# Side chains at the interface of a minibinder and RuvC

The target was the crossover junction endodeoxyribonuclease RuvC from the Bacteroidota/Chlorobiota group: MRILGVDPGTLITGYGVIDHENGRLSLVDYGVIRMHASDTLPRRLEKIYTGLERVIESTAPDEFAIESAFYSKNVQSTLKLGHARGVAILAAVLRQIPTAEYAPREIKQAVTGNGGATKEQVEYMVMAMLKMDRNEHLMDATDALAAAICHSTRALRPQRGGRNWENFIAEHPEKVVVRKKK

The starting design was a 73-residue minibinder: DKEEEKEFKKNIKKNMKFLKKLLKKKEGNQALKLSPEEAAENWVDLMAFQEEDPDDFVIEIDEDGNFLLYLEQ

In silico complex, binder last:
């Protein structure tokens, strides 16, 4: 299954495409769609749409994931983000790609096991899961990749057998530690 | 595929019983310490443990970036 994740923004829109196969995650593509600061809102929305259309055509994702809308006390910021989100969703819908939305805490929980994780912790786990090195584009694409990973854990079919944890620990007894004070 | 899901859940519950017995030793103060790579490789299992028993299994990231799996007290 191939999943496109998107982190919409009117100056930088992040995207990430991953494959999930037999319980393994692998990176297919990631990057950003950059708009110019002098672009009008309609021009920025056009760039988001055409950029995502290009990503969809080149990677052929099966499903689409995006972070749920966040309400801000800043009405203008909320409206601009809503436009960007709507255009991103439309790019998937016009290609008959199922869409899913996830709350920030759901994404953090799915990627780190902790709904209160920091952005640094999310980035760290995304890099580990997808075997990535840090770079400039990763910083702007991390939230998009995290949404795709979250979707893969929520929509996954069961794998062929989980790990035998008894054997794992017998081979690695040092991994059982005493916790520090509470 | 429903057979695979049933087998996966059965295996998860078997591993959970083993891990609960292990982690309760030493006055319930034990944890399984996993590197980021090990946590990533086994992430489906770790999330399944929390889904099956959200009140008991806790995952924490320590100062060094390692994952600690332990039981809620």
């Amino acid at each position: 299954m191939r999943i496109l994740g998107v982190d919409p923004g009117t100056l930088i829109t992040g995207y990430g495409v991953i494959d999930h196969e037999n319980g393994r995650l692998s990176l297919v593509d990631y990057g950003v769609i950059r708009m110019h600061a002098s672009d009008t809102l309609p021009r920025r929305l056009e760039k988001i749409y055409t950029g995502l259309e290009r990503v969809i055509e080149s990677t052929a994702p099966d499903e689409f994931a995006i972070e749920s809308a966040f309400y801000s006390k800043n009405v203008q910021s909320t409206l601009k983000l809503g436009h960007a989100r709507g255009v991103a969703i439309l790019a998937a819908v016009l290609r008959q790609i199922p869409t899913a939305e996830y709350a920030p805490r759901e994404i953090k929980q799915a990627v780190t096991g902790n709904g209160g994780a920091t952005k640094e912790q999310v980035e760290y786990m995304v890099m580990a899961m997808l075997k990535m090195d840090r770079n400039e584009h990763l910083m702007d694409a991390t939230d998009a990749l995290a949404a795709a990973i979250c979707h893969s854990t929520r929509a996954l079919r069961p794998q062929r057998g989980g790990r035998n944890w008894e054997n794992f620990i017998a081979e690695h007894p040092e991994k059982v530690v005493v916790r520090k004070k509470k | 595929d429903k057979e695979e899901e049933k087998e996966f859940k059965k295996n998860i519950k078997k591993n959970m019983k083993f891990l609960k017995k292990l982690l309760k030793k030493k006055e319930g103060n034990q944890a399984l310490k996993l590197s980021p790579e090990e946590a990533a490789e086994n992430w489906v299992d770790l999330m399944a443990f929390q889904e099956e028993d959200p009140d008991d299994f806790v995952i924490e990231i320590d100062e060094d970036g390692n994952f600690l799996l332990y039981l809620e007290q």

The binder's two helices surrounded target Trp165, while its first strand paired with the target backbone from Lys175 to Arg179. Its second helix also reached a patch around target Ala110 and Met125. All structures and outcomes here are computed predictions, untested by experiment. Residues numbered above 73 belong to the target, and the rest to the binder unless stated otherwise.

## Asn15Val/Asp45Phe

Asn15 in the first helix and Asp45 in the second both hydrogen-bonded to target Arg163 and Trp165. Replacing them left the predicted hold far looser than the starting design's. No reliable pose emerged, probably because neither hydrophobic side chain could supply those bonds.

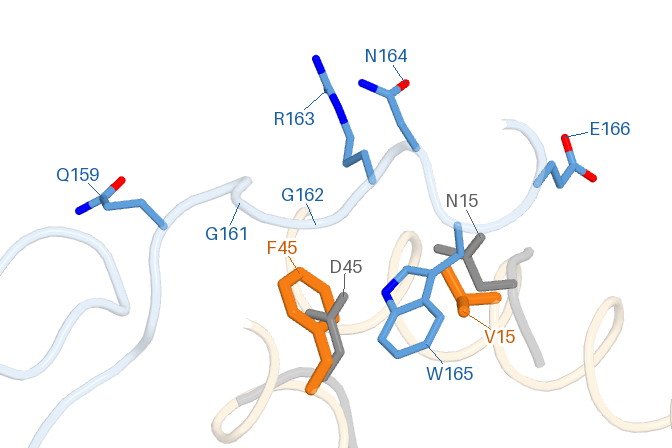
Asn15Val/Asp45Phe near Arg163 and Trp165, with old side chains gray, new ones orange and target residues blue. Each close-up shows one of several predicted models, with close polar atoms joined by dashes; the discussion ignores those that don't recur across predictions.

## Asn29Val/Gln50His

Loop residue Asn29 paired its backbone with target Arg179, and Gln50 in the second helix hydrogen-bonded to Gln109. Under these substitutions, predicted binding was worse than at the start. The binder could not be placed with confidence. Histidine may have missed Gln109, or branched valine may have strained the loop.

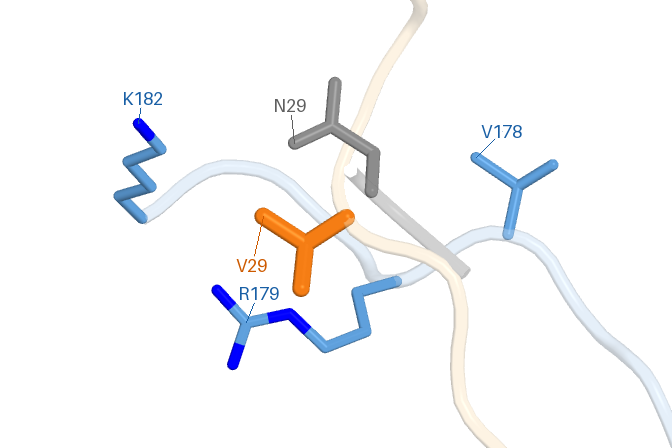
Asn29Val, overlaid on the earlier pose, beside target Val178 and Arg179.

## Glu5Met/Ile59Thr

Glu5 in the first helix rested on target Pro158, while Ile59 in the second strand grazed Thr112 and Gly113. This variant was classed as roughly neutral for predicted affinity, so the starting design stayed. Met5 kept the proline contact and Thr59 bonded to the Gly113 backbone, but Phe67 left Met125, perhaps offsetting the gains.

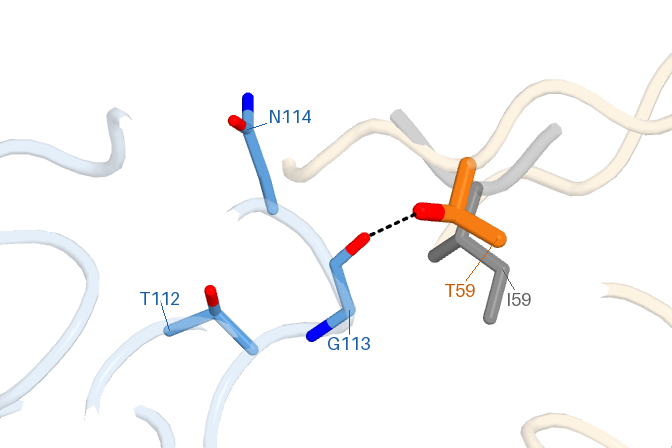
Ile59Thr with target Thr112, Gly113 and Asn114.

## Asn29Lys/Leu32Lys

Asn29 made its backbone bond just ahead of the first strand, where Leu32 nestled against target Trp165, Ile169 and Lys175. The variant was predicted to bind far less tightly than the starting design, and its pose was uncertain. Lysine can still make a backbone bond, so the likelier cost was a charge in the hydrophobic seat of Leu32.

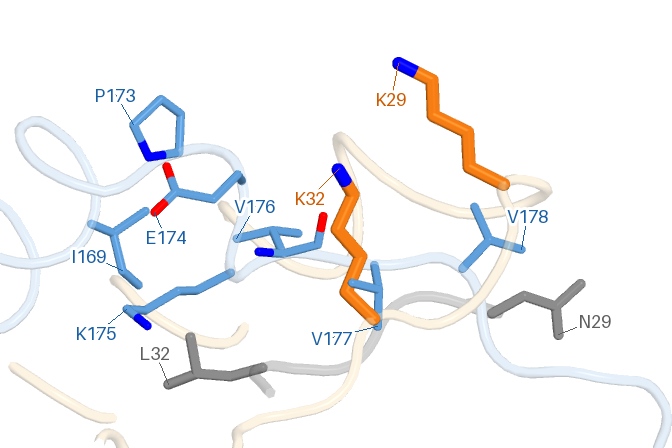
Asn29Lys/Leu32Lys, overlaid on the earlier pose, near target Ile169, Lys175 and Val177.

## Phe18Lys/Leu32Asn/Leu34Lys/Val44Ile

Phe18, Leu32 and Leu34 all lay against target Trp165, and Val44 touched Gln159. These substitutions loosened the modelled hold greatly, leaving no dependable pose. Turning three hydrophobic neighbours of the tryptophan polar probably mattered more than the conservative change at 44.

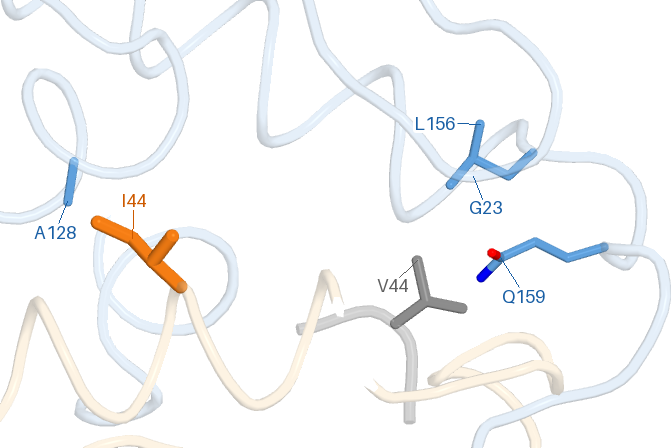
Val44Ile, overlaid on the earlier pose, near target Leu156 and Gln159.

## Met47Arg/Leu68Tyr

Met47 in the second helix touched target Ala110, while Leu68 in the third strand had no steady partner. With this pair, predicted binding was better, and the variant became the best design so far.

Arg47 hydrogen-bonded to Thr153, despite the like charge of nearby Arg154, and Tyr68 reached Val177. Either the new polar bond or the ring covering a hydrophobic side chain could explain the gain.

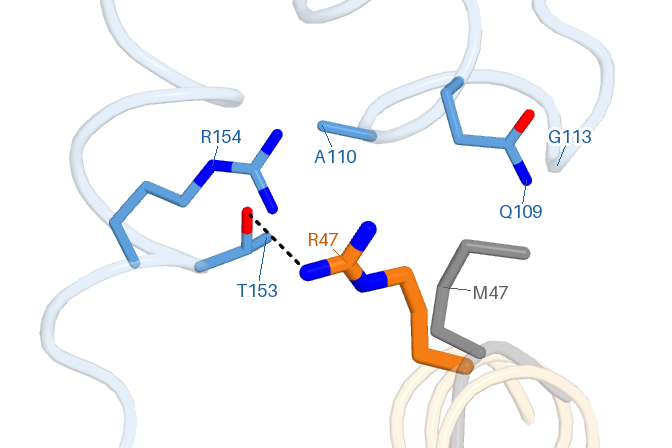
Met47Arg among target Ala110, Thr153 and Arg154.

## Asn15His/Glu38Pro/Trp43Phe/Ile59Val

Asn15 bonded to the backbone around target Trp165, Glu38 formed a salt bridge with Lys175, Trp43 spanned the Ala110 and Met125 patch, and Ile59 made a backbone bond to Asn114. The prediction classed this set as strongly affinity-reducing. Without a trustworthy pose the cause stayed open, although proline could have distorted the second helix and phenylalanine lacks tryptophan's hydrogen-bond donor.

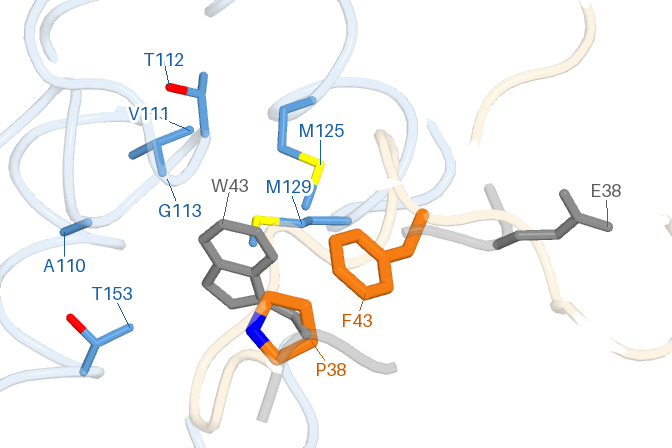
Trp43Phe/Glu38Pro, overlaid on the earlier pose, with target Ala110, Met125 and Met129.

## Lys33Arg/Asp64Gly

Lys33 paired its backbone with target Lys175 and leaned on Val177, while loop residue Asp64 brushed Tyr124. The modelled complex was about as tight as that of the best design so far, and neither change was kept. Arg33 preserved both contacts, as seems reasonable for another long, basic side chain.

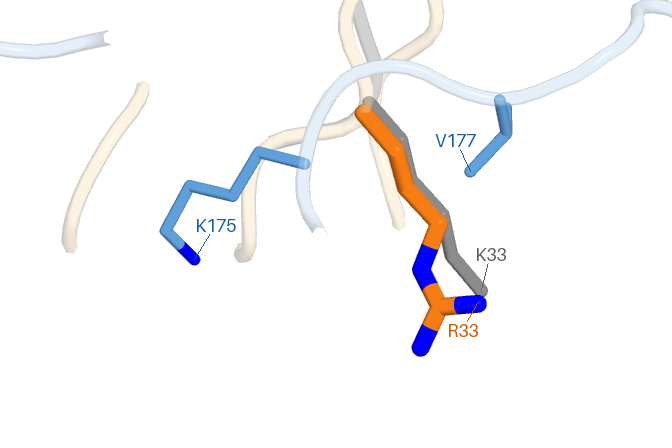
Lys33Arg beside target Lys175 and Val177.

## Asn15Met/Arg47Asn

Asn15 bonded to the backbone of target Arg163 and Trp165, and Arg47 to Thr153. Exchanging them left the predicted grip far weaker, with no convincing placement. Methionine cannot reproduce the amide's bonds, and asparagine at 47 may have been too short to reach its partner.

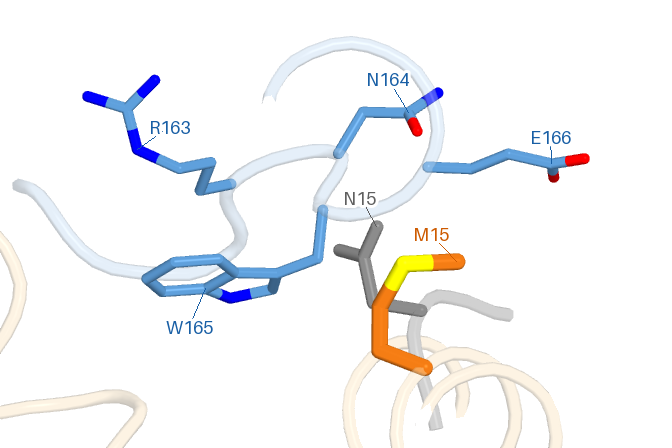
Asn15Met beside target Arg163, Asn164 and Trp165.

## Asn15Leu/Leu22Met/Asp45Phe/Glu60Asp

Asn15 and Asp45 held target Arg163 and Trp165, Leu22 touched Ile169, and Glu60 formed a salt bridge with Arg179. Under these substitutions, computed binding was far worse and the pose unresolved. Every replacement of Asn15 had now accompanied a large loss, suggesting a need for its amide, though it was never changed alone.

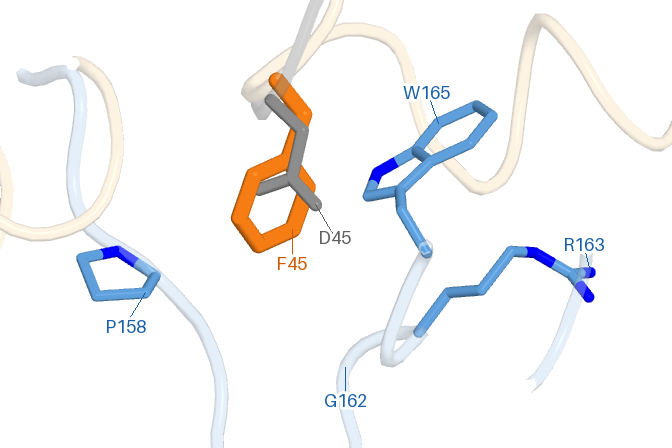
Asp45Phe near target Gly162, Arg163 and Trp165.

## Asn11Ala/Ala31Gly

Asn11 in the first helix skimmed target Gly162, and Ala31 paired with the Val177 backbone. The variant came out about neutral in predicted affinity and was not carried forward. Ala11 settled against Gly162, and Gly31 kept the strand pairing, presumably because that bond needs no side chain.

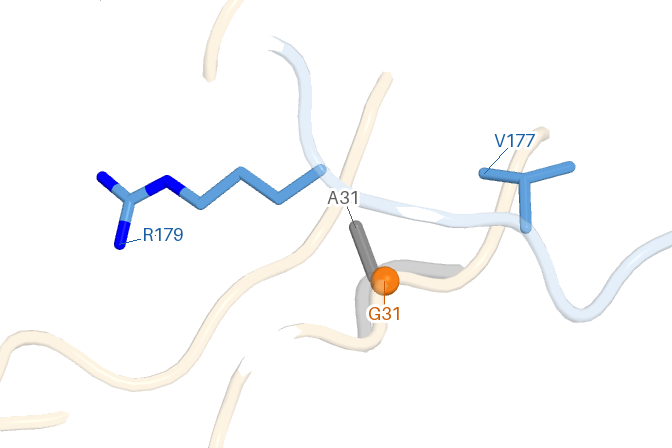
Ala31Gly alongside target Val177 and Arg179.

## Glu4Ala/Phe67Gln

Glu4 in the first helix had no lasting target contact, while Phe67 in the third strand lay on Thr112 and Met125. This variant was predicted to bind far more tightly and became the best design so far.

Gln67 hydrogen-bonded to the Thr112 backbone, whereas Ala4 only grazed Pro158 and Gln159. Trp43 also shifted, giving up its bond to Ala110 for one to the backbone of target Gly23, and meeting target Leu25 and Thr153. An amide may suit the backbone at Thr112 better than a phenyl ring does, but the two substitutions were not tried separately.

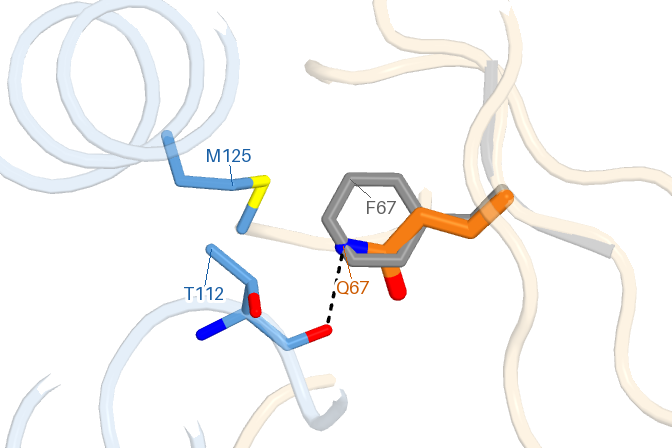
Phe67Gln with target Thr112 and Met125.

## Leu19Phe/Asn42Ser/Asp45Thr/Phe49Tyr

All four original residues bordered target Trp165, Leu19 only lightly, and Asn42 and Asp45 also hydrogen-bonded to Arg163. The substitutions left the expected hold much looser, and no clear pose formed. Serine and threonine may have fallen short of their partners, while the larger rings may have crowded the tryptophan.

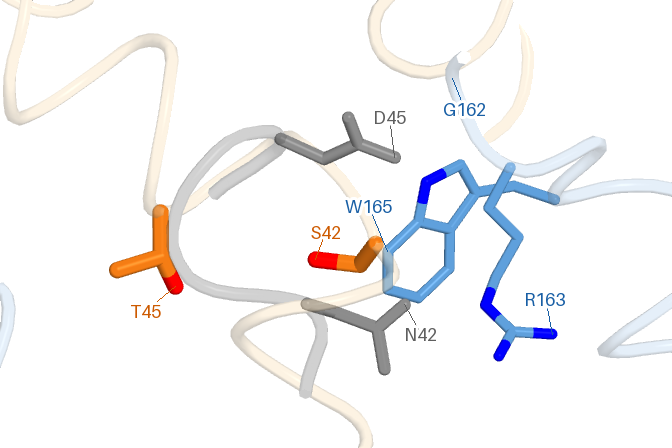
Asn42Ser/Asp45Thr, overlaid on the earlier pose, near target Arg163 and Trp165.

## Glu37Ile/Glu38Asp

In the second helix, Glu37 scarcely reached target Ala128, and Glu38 paired its charge with Lys175. With these changes, predicted binding was essentially unaffected, and they were not retained. Ile37 stayed peripheral and Asp38 kept the salt bridge, which may have sufficed, although Trp43, Arg47 and Gln50 each lost a hydrogen bond.

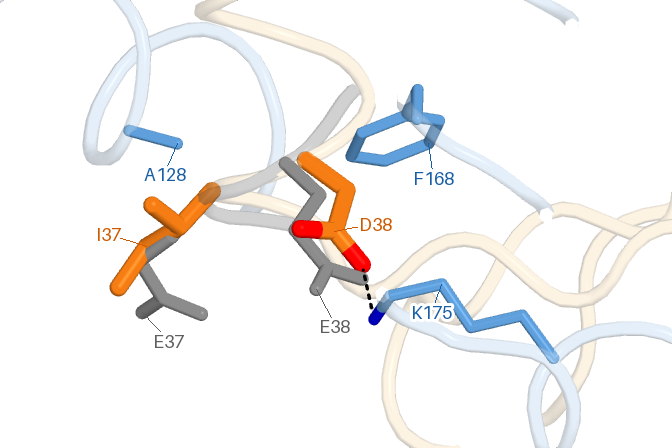
Glu37Ile/Glu38Asp with target Ala128, Phe168 and Lys175.

## Phe8Asn/Phe18Ser/Leu46Trp/Ile61Val

Phe8 lay on target Pro158, Phe18 and Leu46 on Trp165, and Ile61 on Thr112 and Gln121. The set was classed as sharply lowering predicted affinity and gave no reliable pose. Stripping two rings from the first helix while adding bulk beside Trp165 plausibly spoiled the fit.

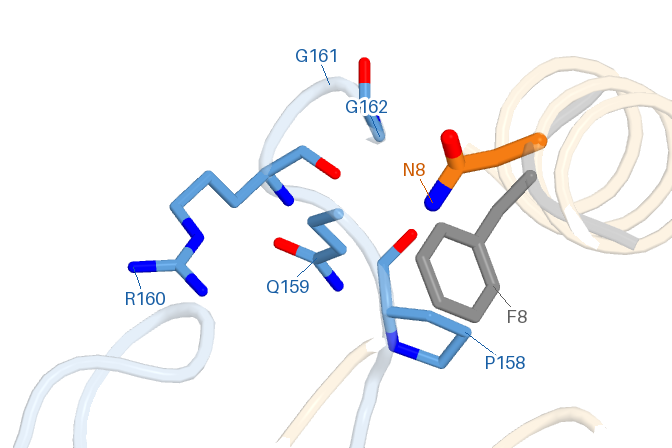
Phe8Asn, overlaid on the earlier pose, by the target loop from Pro158 to Gly162.

## Phe18Met/Leu19Tyr/Glu37Asp/Gln50Leu

Phe18 contacted target Trp165 and Glu166, Leu19 and Glu37 made glancing contacts, and Gln50 bonded to Gln109 and the Gly113 backbone. The computed complex was far weaker than that of the best design so far, and its geometry was uncertain. Losing the glutamine's bonds or forcing tyrosine in near Trp165 could each have contributed.

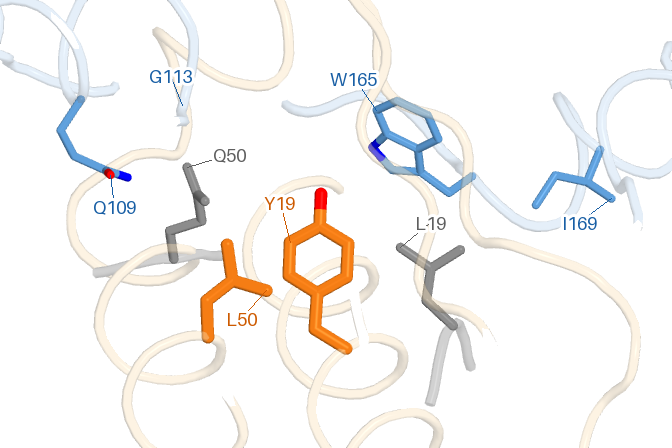
Gln50Leu/Leu19Tyr, overlaid on the earlier pose, with target Gln109, Gly113, Trp165 and Ile169.

## Asn29Phe/Leu32His/Leu34Phe/Tyr70Phe

Asn29 and Tyr70 met target Arg179, while Leu32 and Leu34 pressed on Trp165 from the first strand. These substitutions left the predicted hold far looser.

Phe29 kept the backbone bond and Phe34 still met Trp165 and Phe168, but His32 lost Trp165 and Phe70 had no steady contact. Gln30 and Lys33 also lost their packing on Val176 and Val177. Polar histidine at 32 was a plausible cause, consistent with the lysine and asparagine variants there.

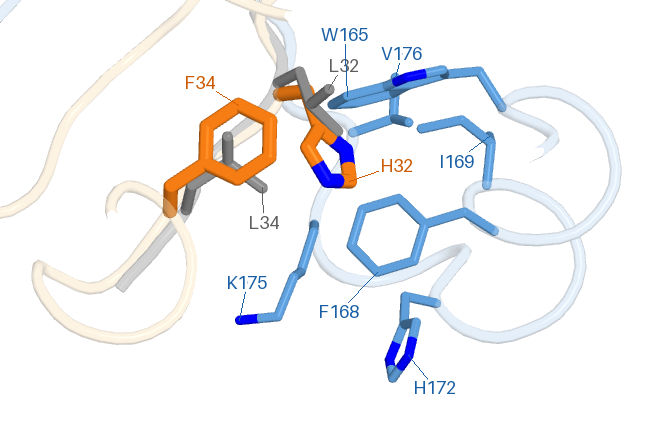
Leu32His/Leu34Phe among target Trp165, Phe168, Ile169 and Lys175.

## Asn29Lys/Pro36Asn/Val44Gln/Asp64Lys

Asn29 paired with target Arg179, and Val44 rested on target Gly23 and Leu156. Pro36, early in the second helix, brushed Met125 and Ala128, as Asp64 did Tyr124. Under these substitutions, predicted binding was better, and all four were kept.

Asn36 lay against Tyr124 and hydrogen-bonded to its backbone, something proline's side chain cannot do. That may explain the gain, since Gln44 and Lys64 touched the target only lightly, but no variant isolated it. Lys29 preserved the backbone pairing, which suggests that Leu32Lys caused the earlier loss with Asn29Lys/Leu32Lys.

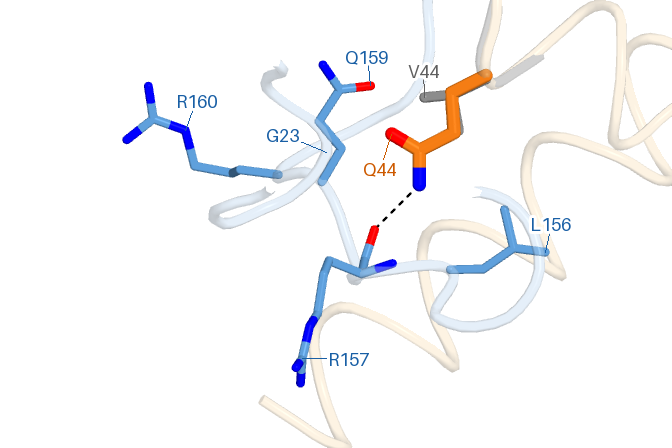
Val44Gln near target Gly23, Leu156, Arg157 and Gln159.

## The final design and what the target wants

That variant was the best overall, carrying Glu4Ala/Asn29Lys/Pro36Asn/Val44Gln/Met47Arg/Asp64Lys/Phe67Gln/Leu68Tyr, and was predicted to bind far better than the start.

Its sequence was: DKEAEKEFKKNIKKNMKFLKKLLKKKEGKQALKLSNEEAAENWQDLRAFQEEDPDDFVIEIDEKGNQYLYLEQ

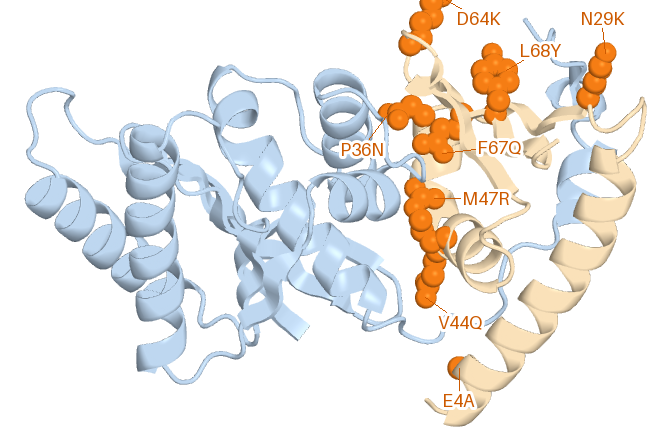
The final complex, with the target pale blue, the binder pale orange and the substituted side chains as orange spheres.

The predictions favor preserving the enclosure around target Trp165 and its helix. That means hydrophobic side chains at binder positions 18, 19, 32, 34, 46 and 49, with Asn15, Asn42 and Asp45 supplying hydrogen bonds. Along the paired strand, positions 29, 31 and 33 bond through their backbones and appear more tolerant, while either acidic residue at 38 can meet target Lys175.

Around target Ala110 to Gly113 and Tyr124, the predictions favor polar side chains that reach the backbone. In the final design these were Asn36, Gln50, Gln67 and Arg47, which had moved from Thr153 to the backbone of Ala110, Val111 and Thr112. Aromatic packing complemented them, with Trp43 on target Leu25, Met129 and Thr153, and Tyr68 on Val177.

Because substitutions always came in groups, each single-position preference is an inference. With that caution, the predictions argue against replacing Asn15 or Asp45, putting polar or charged residues at 32, or adding bulk around target Trp165.